Side-chain swaps in a minibinder for a Psychrosphaera response regulator

The target is a response regulator from Psychrosphaera, possibly a single domain of it: MKKIKILLVDDEEFNFEMLALSLGERFELCYVSSGQKALQKTIVNKPDILLLDVCMPGIDGYDTCRLLKNTPETSQIPVIMLSGLEAETDKKEGFAAGCDDYVTKPFDMTELIEKIERYTVKKK

The starting minibinder: DERKERLLEKLLRIFERHIRRKKGKGAPKSAFNRFFRQMIQVIAYFVDPDLKDKAIRYLKEIVA

The two are predicted to dock like this:
């Protein structure tokens, strides 16, 4: 049985290390540190779902999500935004960019796992 | 159980390493708060209440 593959797009390596320890027995976690690299990594890696940080230097999470959803090879992959700022504002911009859901920071691990499973449960 | 204790130990080690790096780069204590709060959420999910209090005390020592 193949684990659900998650691609984390987040400029903070600590977040990757923490999630890799927390999710690694249950999911396969892959990582890129910038929105600029996210499209290419997504095309090559073909993850089942993306976790996409909003606040990144350079290309932010909204622009990254918009690019992924406007690219035919990646447009069908679910995107959960990870929001740490004004959550209501982030939701509006995320929906406009085409994201599928949100988790606010500091993220509740129960909520995060439930949402990952919600968008990927049919992959077994 | 032992698996939860091993996970907690690994989480505390990566947090300590991360905070030590930031302190070495001169980051103010205010920069640690978001990582501390996130660790609290992760620990709350994985560990029993008795271990949670000990872990939180250790996190506080690291960021102090």
């Amino acid at each position: 049985m193949k684990k659900i593959k998650i691609l984390l797009v987040d400029d903070e390596e600590f977040n990757f290390e923490m999630l890799a320890l927390s999710l690694g027995e249950r999911f396969e976690l892959c990582y890129v540190s910038s929105g600029q690299k996210a499209l290419q990594k997504t095309i090559v890696n073909k993850p089942d779902i993306l976790l996409l940080d909003v606040c990144m230097p350079g290309i932010d999470g909204y622009d990254t999500c918009r690019l992924l959803k406007n690219t035919p090879e990646t447009s069908q992959i679910p995107v959960i935004m990870l929001s740490g700022l004004e959550a209501e504002t982030d939701k509006k911009e995320g929906f406009a960019a085409g994201c599928d859901d949100y988790v606010t920071k500091p993220f509740d691990m129960t909520e995060l796992i439930e949402k990952i499973e919600r968008y990927t449960v049919k992959k077994k | 159980d032992e698996r939860k204790e091993r996970l907690l130990e690994k989480l505390l080690r990566i947090f300590e390493r991360h905070i030590r790096r930031k302190k070495g780069k001169g980051a103010p204590k205010s920069a640690f708060n978001r990582f501390f709060r996130q660790m609290i959420q992760v620990i709350a999910y994985f560990v029993d209440p008795d271990l949670k209090d000990k872990a939180i005390r250790y996190l506080k020592e690291i960021v102090a």

All structures and binding effects here are computed estimates that experiments would have to confirm.

Round 1 swapped the binder's K to L at position 10 and F to Y at position 15, and the modelled interaction got far weaker. In the starting design, K10 and F15 on the first helix had touched target L21 and F14, respectively. The variant had no reliable placement on the target. Tyrosine's hydroxyl may have suited a greasy contact poorly, but the swaps could not be judged separately. The starting design remained the template, the best design so far and the base for further swaps.

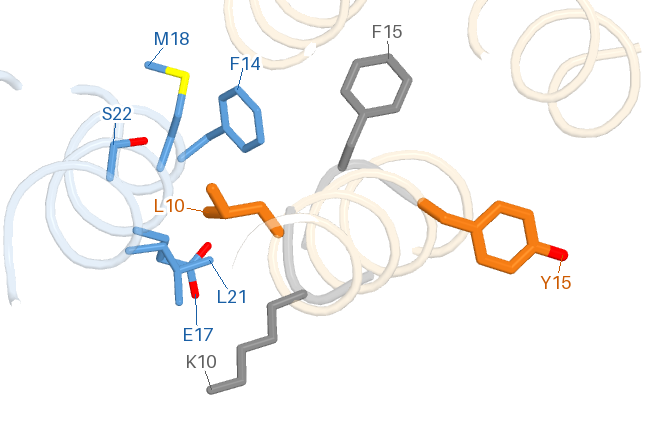
K to L at 10 and F to Y at 15, overlaid on the earlier pose, with old side chains gray, new ones orange and target residues, including F14 and L21, blue. Only one of the repeated predictions is pictured each time, with dashes for its possible hydrogen bonds; some don't hold up in repeat predictions, and the text doesn't count them.

Round 2 changed K to Y at position 10, Q to M at 41 and Y to Q at 45. Predicted affinity was far lower. On the binder's second helix, Q41 had met target P106 and F107, while Y45 lay against target M109, T110 and I113. No trustworthy arrangement emerged, possibly because glutamine could not cover that largely hydrophobic patch as a ring did.

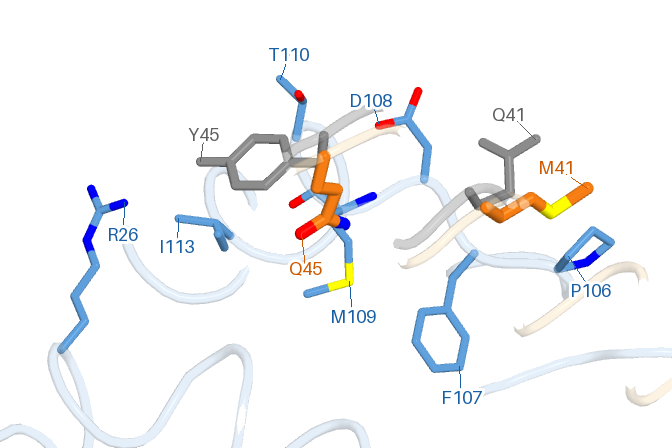
Y to Q at 45 and Q to M at 41, overlaid on the earlier pose, with target P106, F107, M109 and I113.

In round 3, R to D at position 37, Q to V at 38 and Q to A at 41 were predicted to destabilize the complex greatly. All three original residues had touched target P106, and binder Q38 had also hydrogen-bonded to the backbone of target F107. Valine's side chain cannot make that bond, one possible reason the binding mode became uncertain.

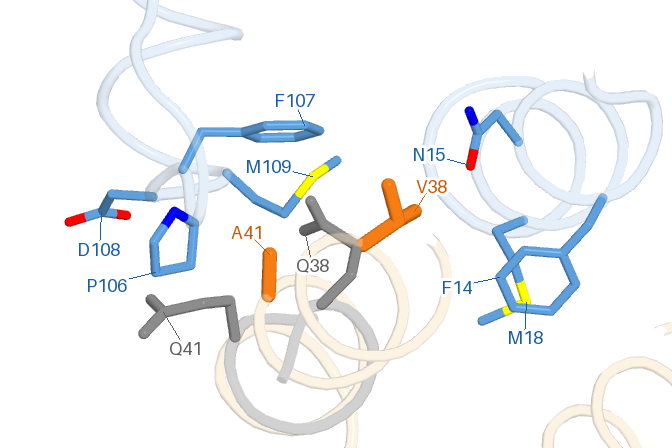
Q to V at 38 and Q to A at 41, with target M18, P106 and F107.

Round 4 tried I to Y at position 14 and Y to W at 45, giving a much weaker modelled interaction. Binder I14 had nestled among target F14, E17, M18 and L21. Both swaps added bulk at existing contacts, so crowding was plausible, though the variant's position was too uncertain to show it.

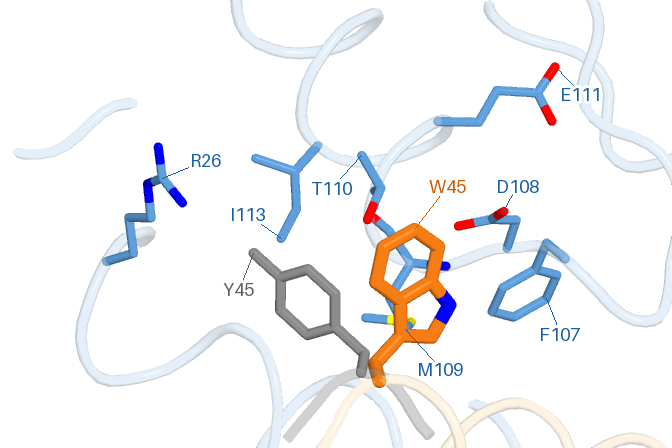
Y to W at 45, overlaid on the earlier pose, with target M109, T110 and I113.

Round 5 paired R to M at position 17 with M to F at 39, and predicted affinity fell sharply. Uncharged methionine gave up binder R17's salt bridge to target E17, and the bridge from binder R34 to target E12 vanished too. Binder F39 kept the contact with target F14 and added M18, but this extra hydrophobic contact apparently did not make up for the losses.

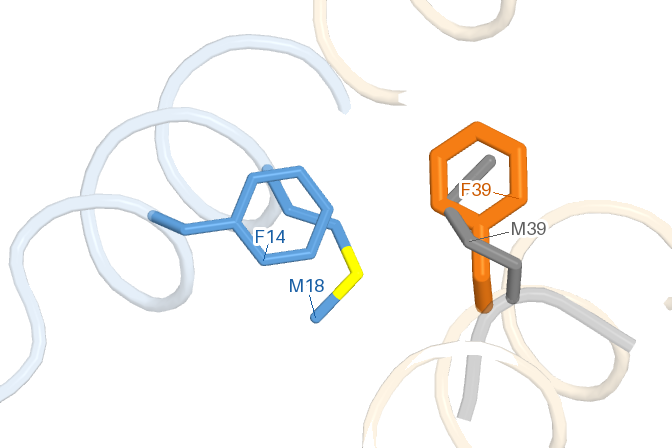
M to F at 39, with target F14 and M18.

Round 6 swapped F to L at position 35 and F to H at 46, and the modelled interaction got stronger. Binder L35 still touched target F14 but no longer E12. Binder H46 lay against target S22, as phenylalanine had, and added a hydrogen bond, plausibly a better match for serine's hydroxyl. Elsewhere, binder H18 gained contact with target E13 and a hydrogen bond to target E17, while binder R34 lost its salt bridge and binder Y45 left target T110. Neither swap could take sole credit, and both entered the template.

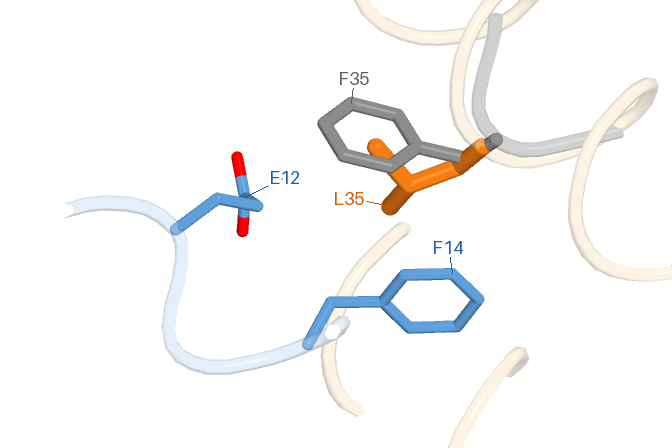
F to L at 35, with target E12 and F14.

Round 7 made R to H at position 17 and Q to M at 38, which lowered predicted affinity. The shorter, mostly neutral histidine lost the salt bridge to target E17. Binder M38 reached target M18 and L19 but gave up P106 and the backbone hydrogen bond to F107, and binder V42 lost target M109. Greasy contacts again seemed a poor trade for specific polar ones.

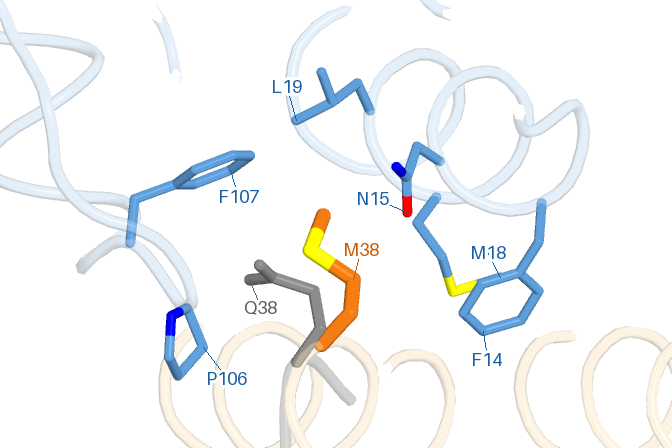
Q to M at 38, with target M18, L19, P106 and F107.

Round 8 introduced Q to V at position 38 and Y to V at 45, a pair predicted to destabilize the complex severely. No dependable binding geometry remained. Valine could not supply binder Q38's hydrogen bond, and was probably too short to replace binder Y45 against target M109 and I113.

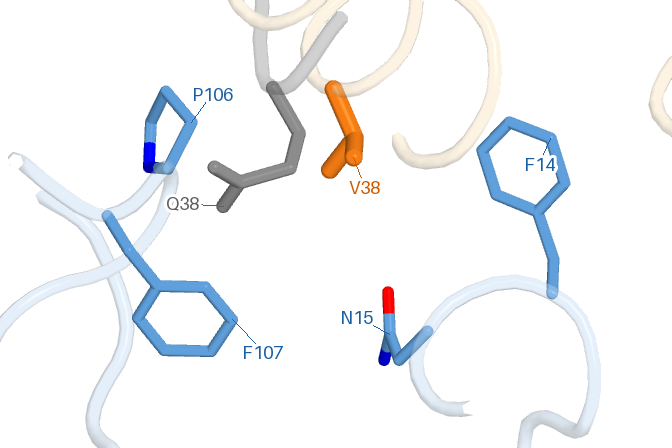
Q to V at 38, with target F14, P106 and F107.

Round 9 changed Q to A at position 41, P to R at 49 and K to R at 60. Predicted affinity was higher, and all three swaps joined the template. Binder Q41 had rested against target P106 and F107, whereas alanine only grazed F107 and M109. Positions 49 and 60, on the binder's third helix, had no consistent target contact before or after. The contacts did not explain the gain, but alanine's acceptance here suggested that round 3 had suffered from its other swaps.

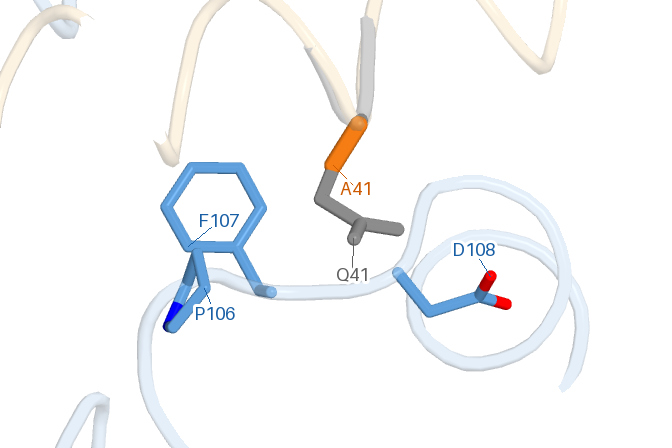
Q to A at 41, with target P106 and F107.

With L to V at position 7, L to I at 35 and V to Y at 42, round 10 weakened the modelled interaction. The shorter binder V7 lost target L21, while binder I35 kept target F14. Binder Y42 added target F14 and F107 to valine's partners, M18 and M109, but binder Q38 lost touch with target F14 and M18. The large ring may have intruded on that glutamine's space.

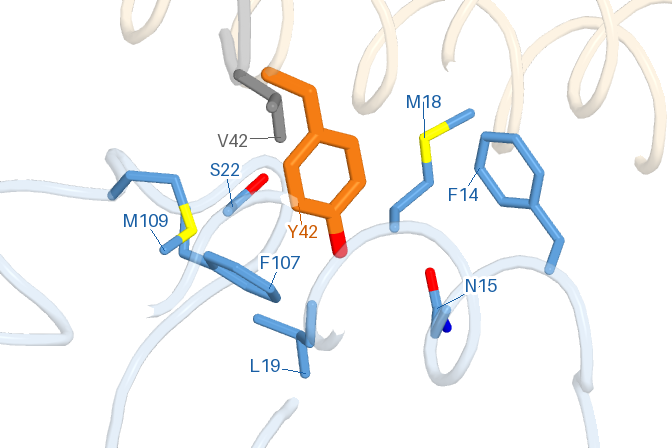
V to Y at 42, with target F14, M18, F107 and M109.

Round 11 combined F to I at position 15, L to W at 35 and Q to N at 38, and predicted affinity was much lower. All three original residues had touched target F14, so reshaping its surroundings may explain why the variant found no convincing fit. Asparagine kept glutamine's amide but, one carbon shorter, might not have reached the backbone of target F107.

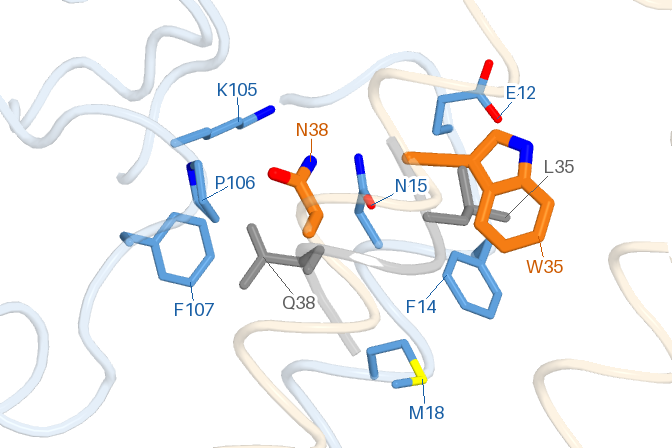
Q to N at 38 and L to W at 35, with target F14, P106 and F107.

In round 12, F to E at position 15, L to M at 35 and R to M at 37 made the modelled interaction far weaker. The original residues had met target F14 and P106, and the new contacts could not be established. Glutamate was a likely liability, putting negative charge beside a hydrophobic ring on an acidic stretch of the target.

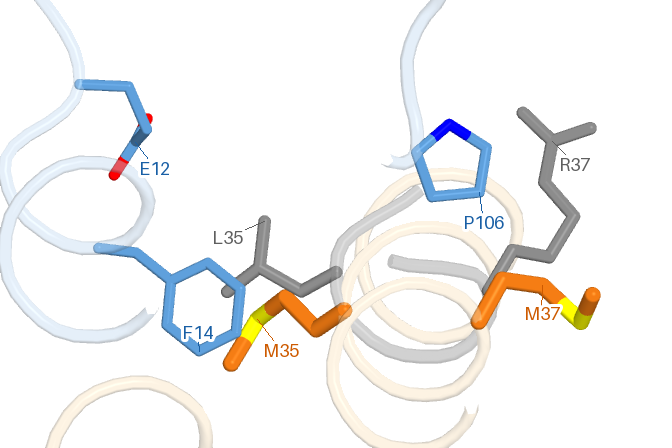
L to M at 35 and R to M at 37, with target E12, F14 and P106.

Round 13 swapped L to A at position 11, I to A at 14 and Y to F at 45, with a large predicted destabilization of the complex. Binder L11 and I14 had both covered target L21, which alanines would do poorly. In this template, binder Y45 also hydrogen-bonded to target R26, a bond phenylalanine's side chain cannot form. Any of these losses could have left the placement unresolved.

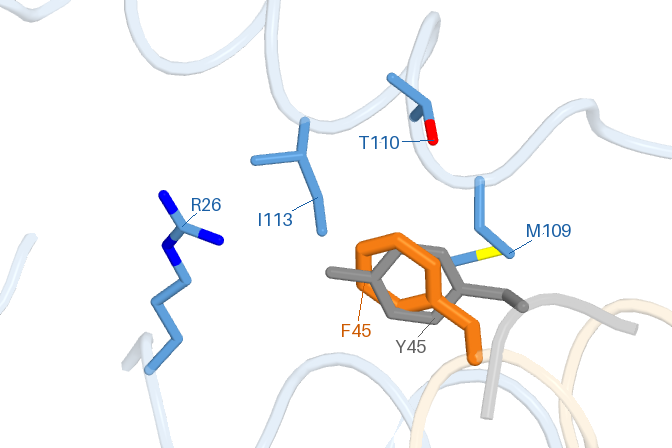
Y to F at 45, with target R26, M109 and I113.

Round 14 tried K to A at position 10 and R to K at 37, and predicted affinity was essentially unchanged. Binder A10 still touched target L21, and binder K37 still touched target P106. Lysine's long chain thus seemed dispensable at 10, while the swap at 37 preserved a long, positive side chain. The template stayed as it was.

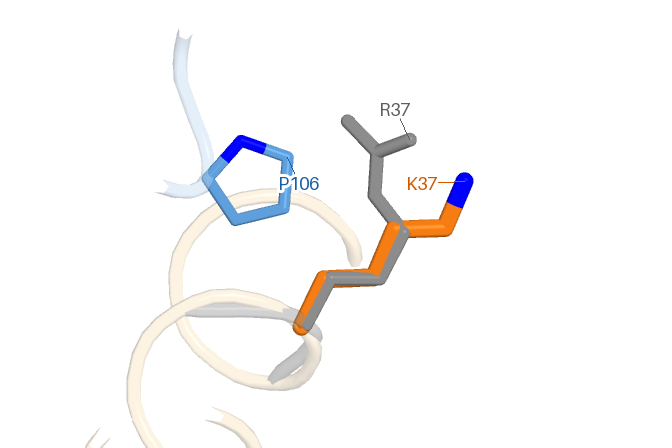
R to K at 37, with target P106.

Round 15 brought I to F at position 14, R to Q at 37 and Q to H at 38, and the modelled interaction weakened greatly. The variant could not be positioned with confidence. A ring may have fitted poorly where binder I14 met target F14, E17 and L21, and rigid histidine may have missed binder Q38's backbone hydrogen bond.

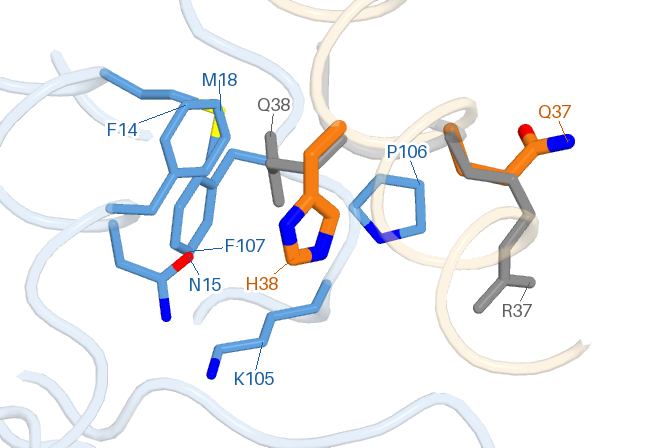
Q to H at 38 and R to Q at 37, with target F14, P106 and F107.

Round 16 swapped R to M at position 21 and M to F at 39, and predicted affinity was lower. Binder R21's salt bridge to target E13 disappeared, and binder F39 touched target M18 instead of F14. Binder L7, H18 and Q38 also shed contacts. As in round 5, a lost charge pair accompanied the phenylalanine, so their effects could not be separated.

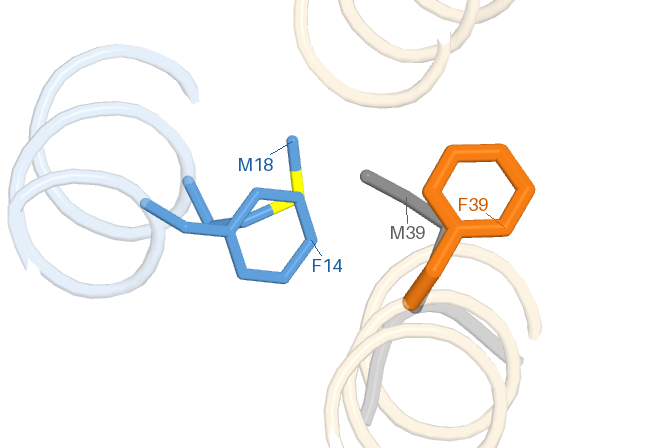
M to F at 39, with target F14 and M18.

The best design overall came from round 9, with higher predicted affinity than the start and a confidently modelled interface. It carried F to L at 35, Q to A at 41, F to H at 46, P to R at 49 and K to R at 60.

Its sequence: DERKERLLEKLLRIFERHIRRKKGKGAPKSAFNRLFRQMIAVIAYHVDRDLKDKAIRYLREIVA

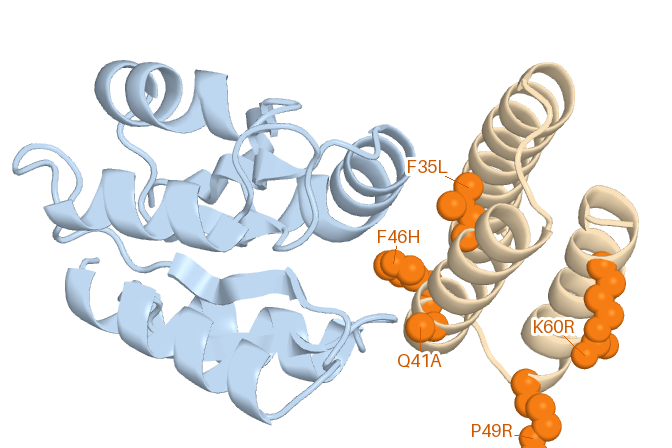
The whole final complex, with the target pale blue, the binder pale orange and side chains that differ from the start as orange spheres.

For this target, the predictions favor a hydrophobic center edged with polar partners, though combined swaps leave each position's role an inference. Binder L7, L11 and I14 cover target L21, binder I14, F15, L35 and M39 surround target F14, and a compact binder V42 meets target M18 and M109. Binder Q38 supplies the hydrogen bond to the target's F107 backbone, and binder Y45 offers a ring to target M109 and I113 and a hydroxyl to R26. Every variant replacing either had lower predicted affinity.

At the edges, the predictions favor positive binder residues at 17, 21 and 22, facing target E17, E13 and E12, and hydrogen-bonding histidines at 18 and 46, facing target E17 and S22. Binder position 37 accepts arginine or lysine, while 10 and 41 tolerate alanine. The predictions argue against larger rings at binder positions 14, 39 and 42, shortening its leucines at 7 and 11, and trading its arginine salt bridges or the glutamine hydrogen bond for extra hydrophobic contact.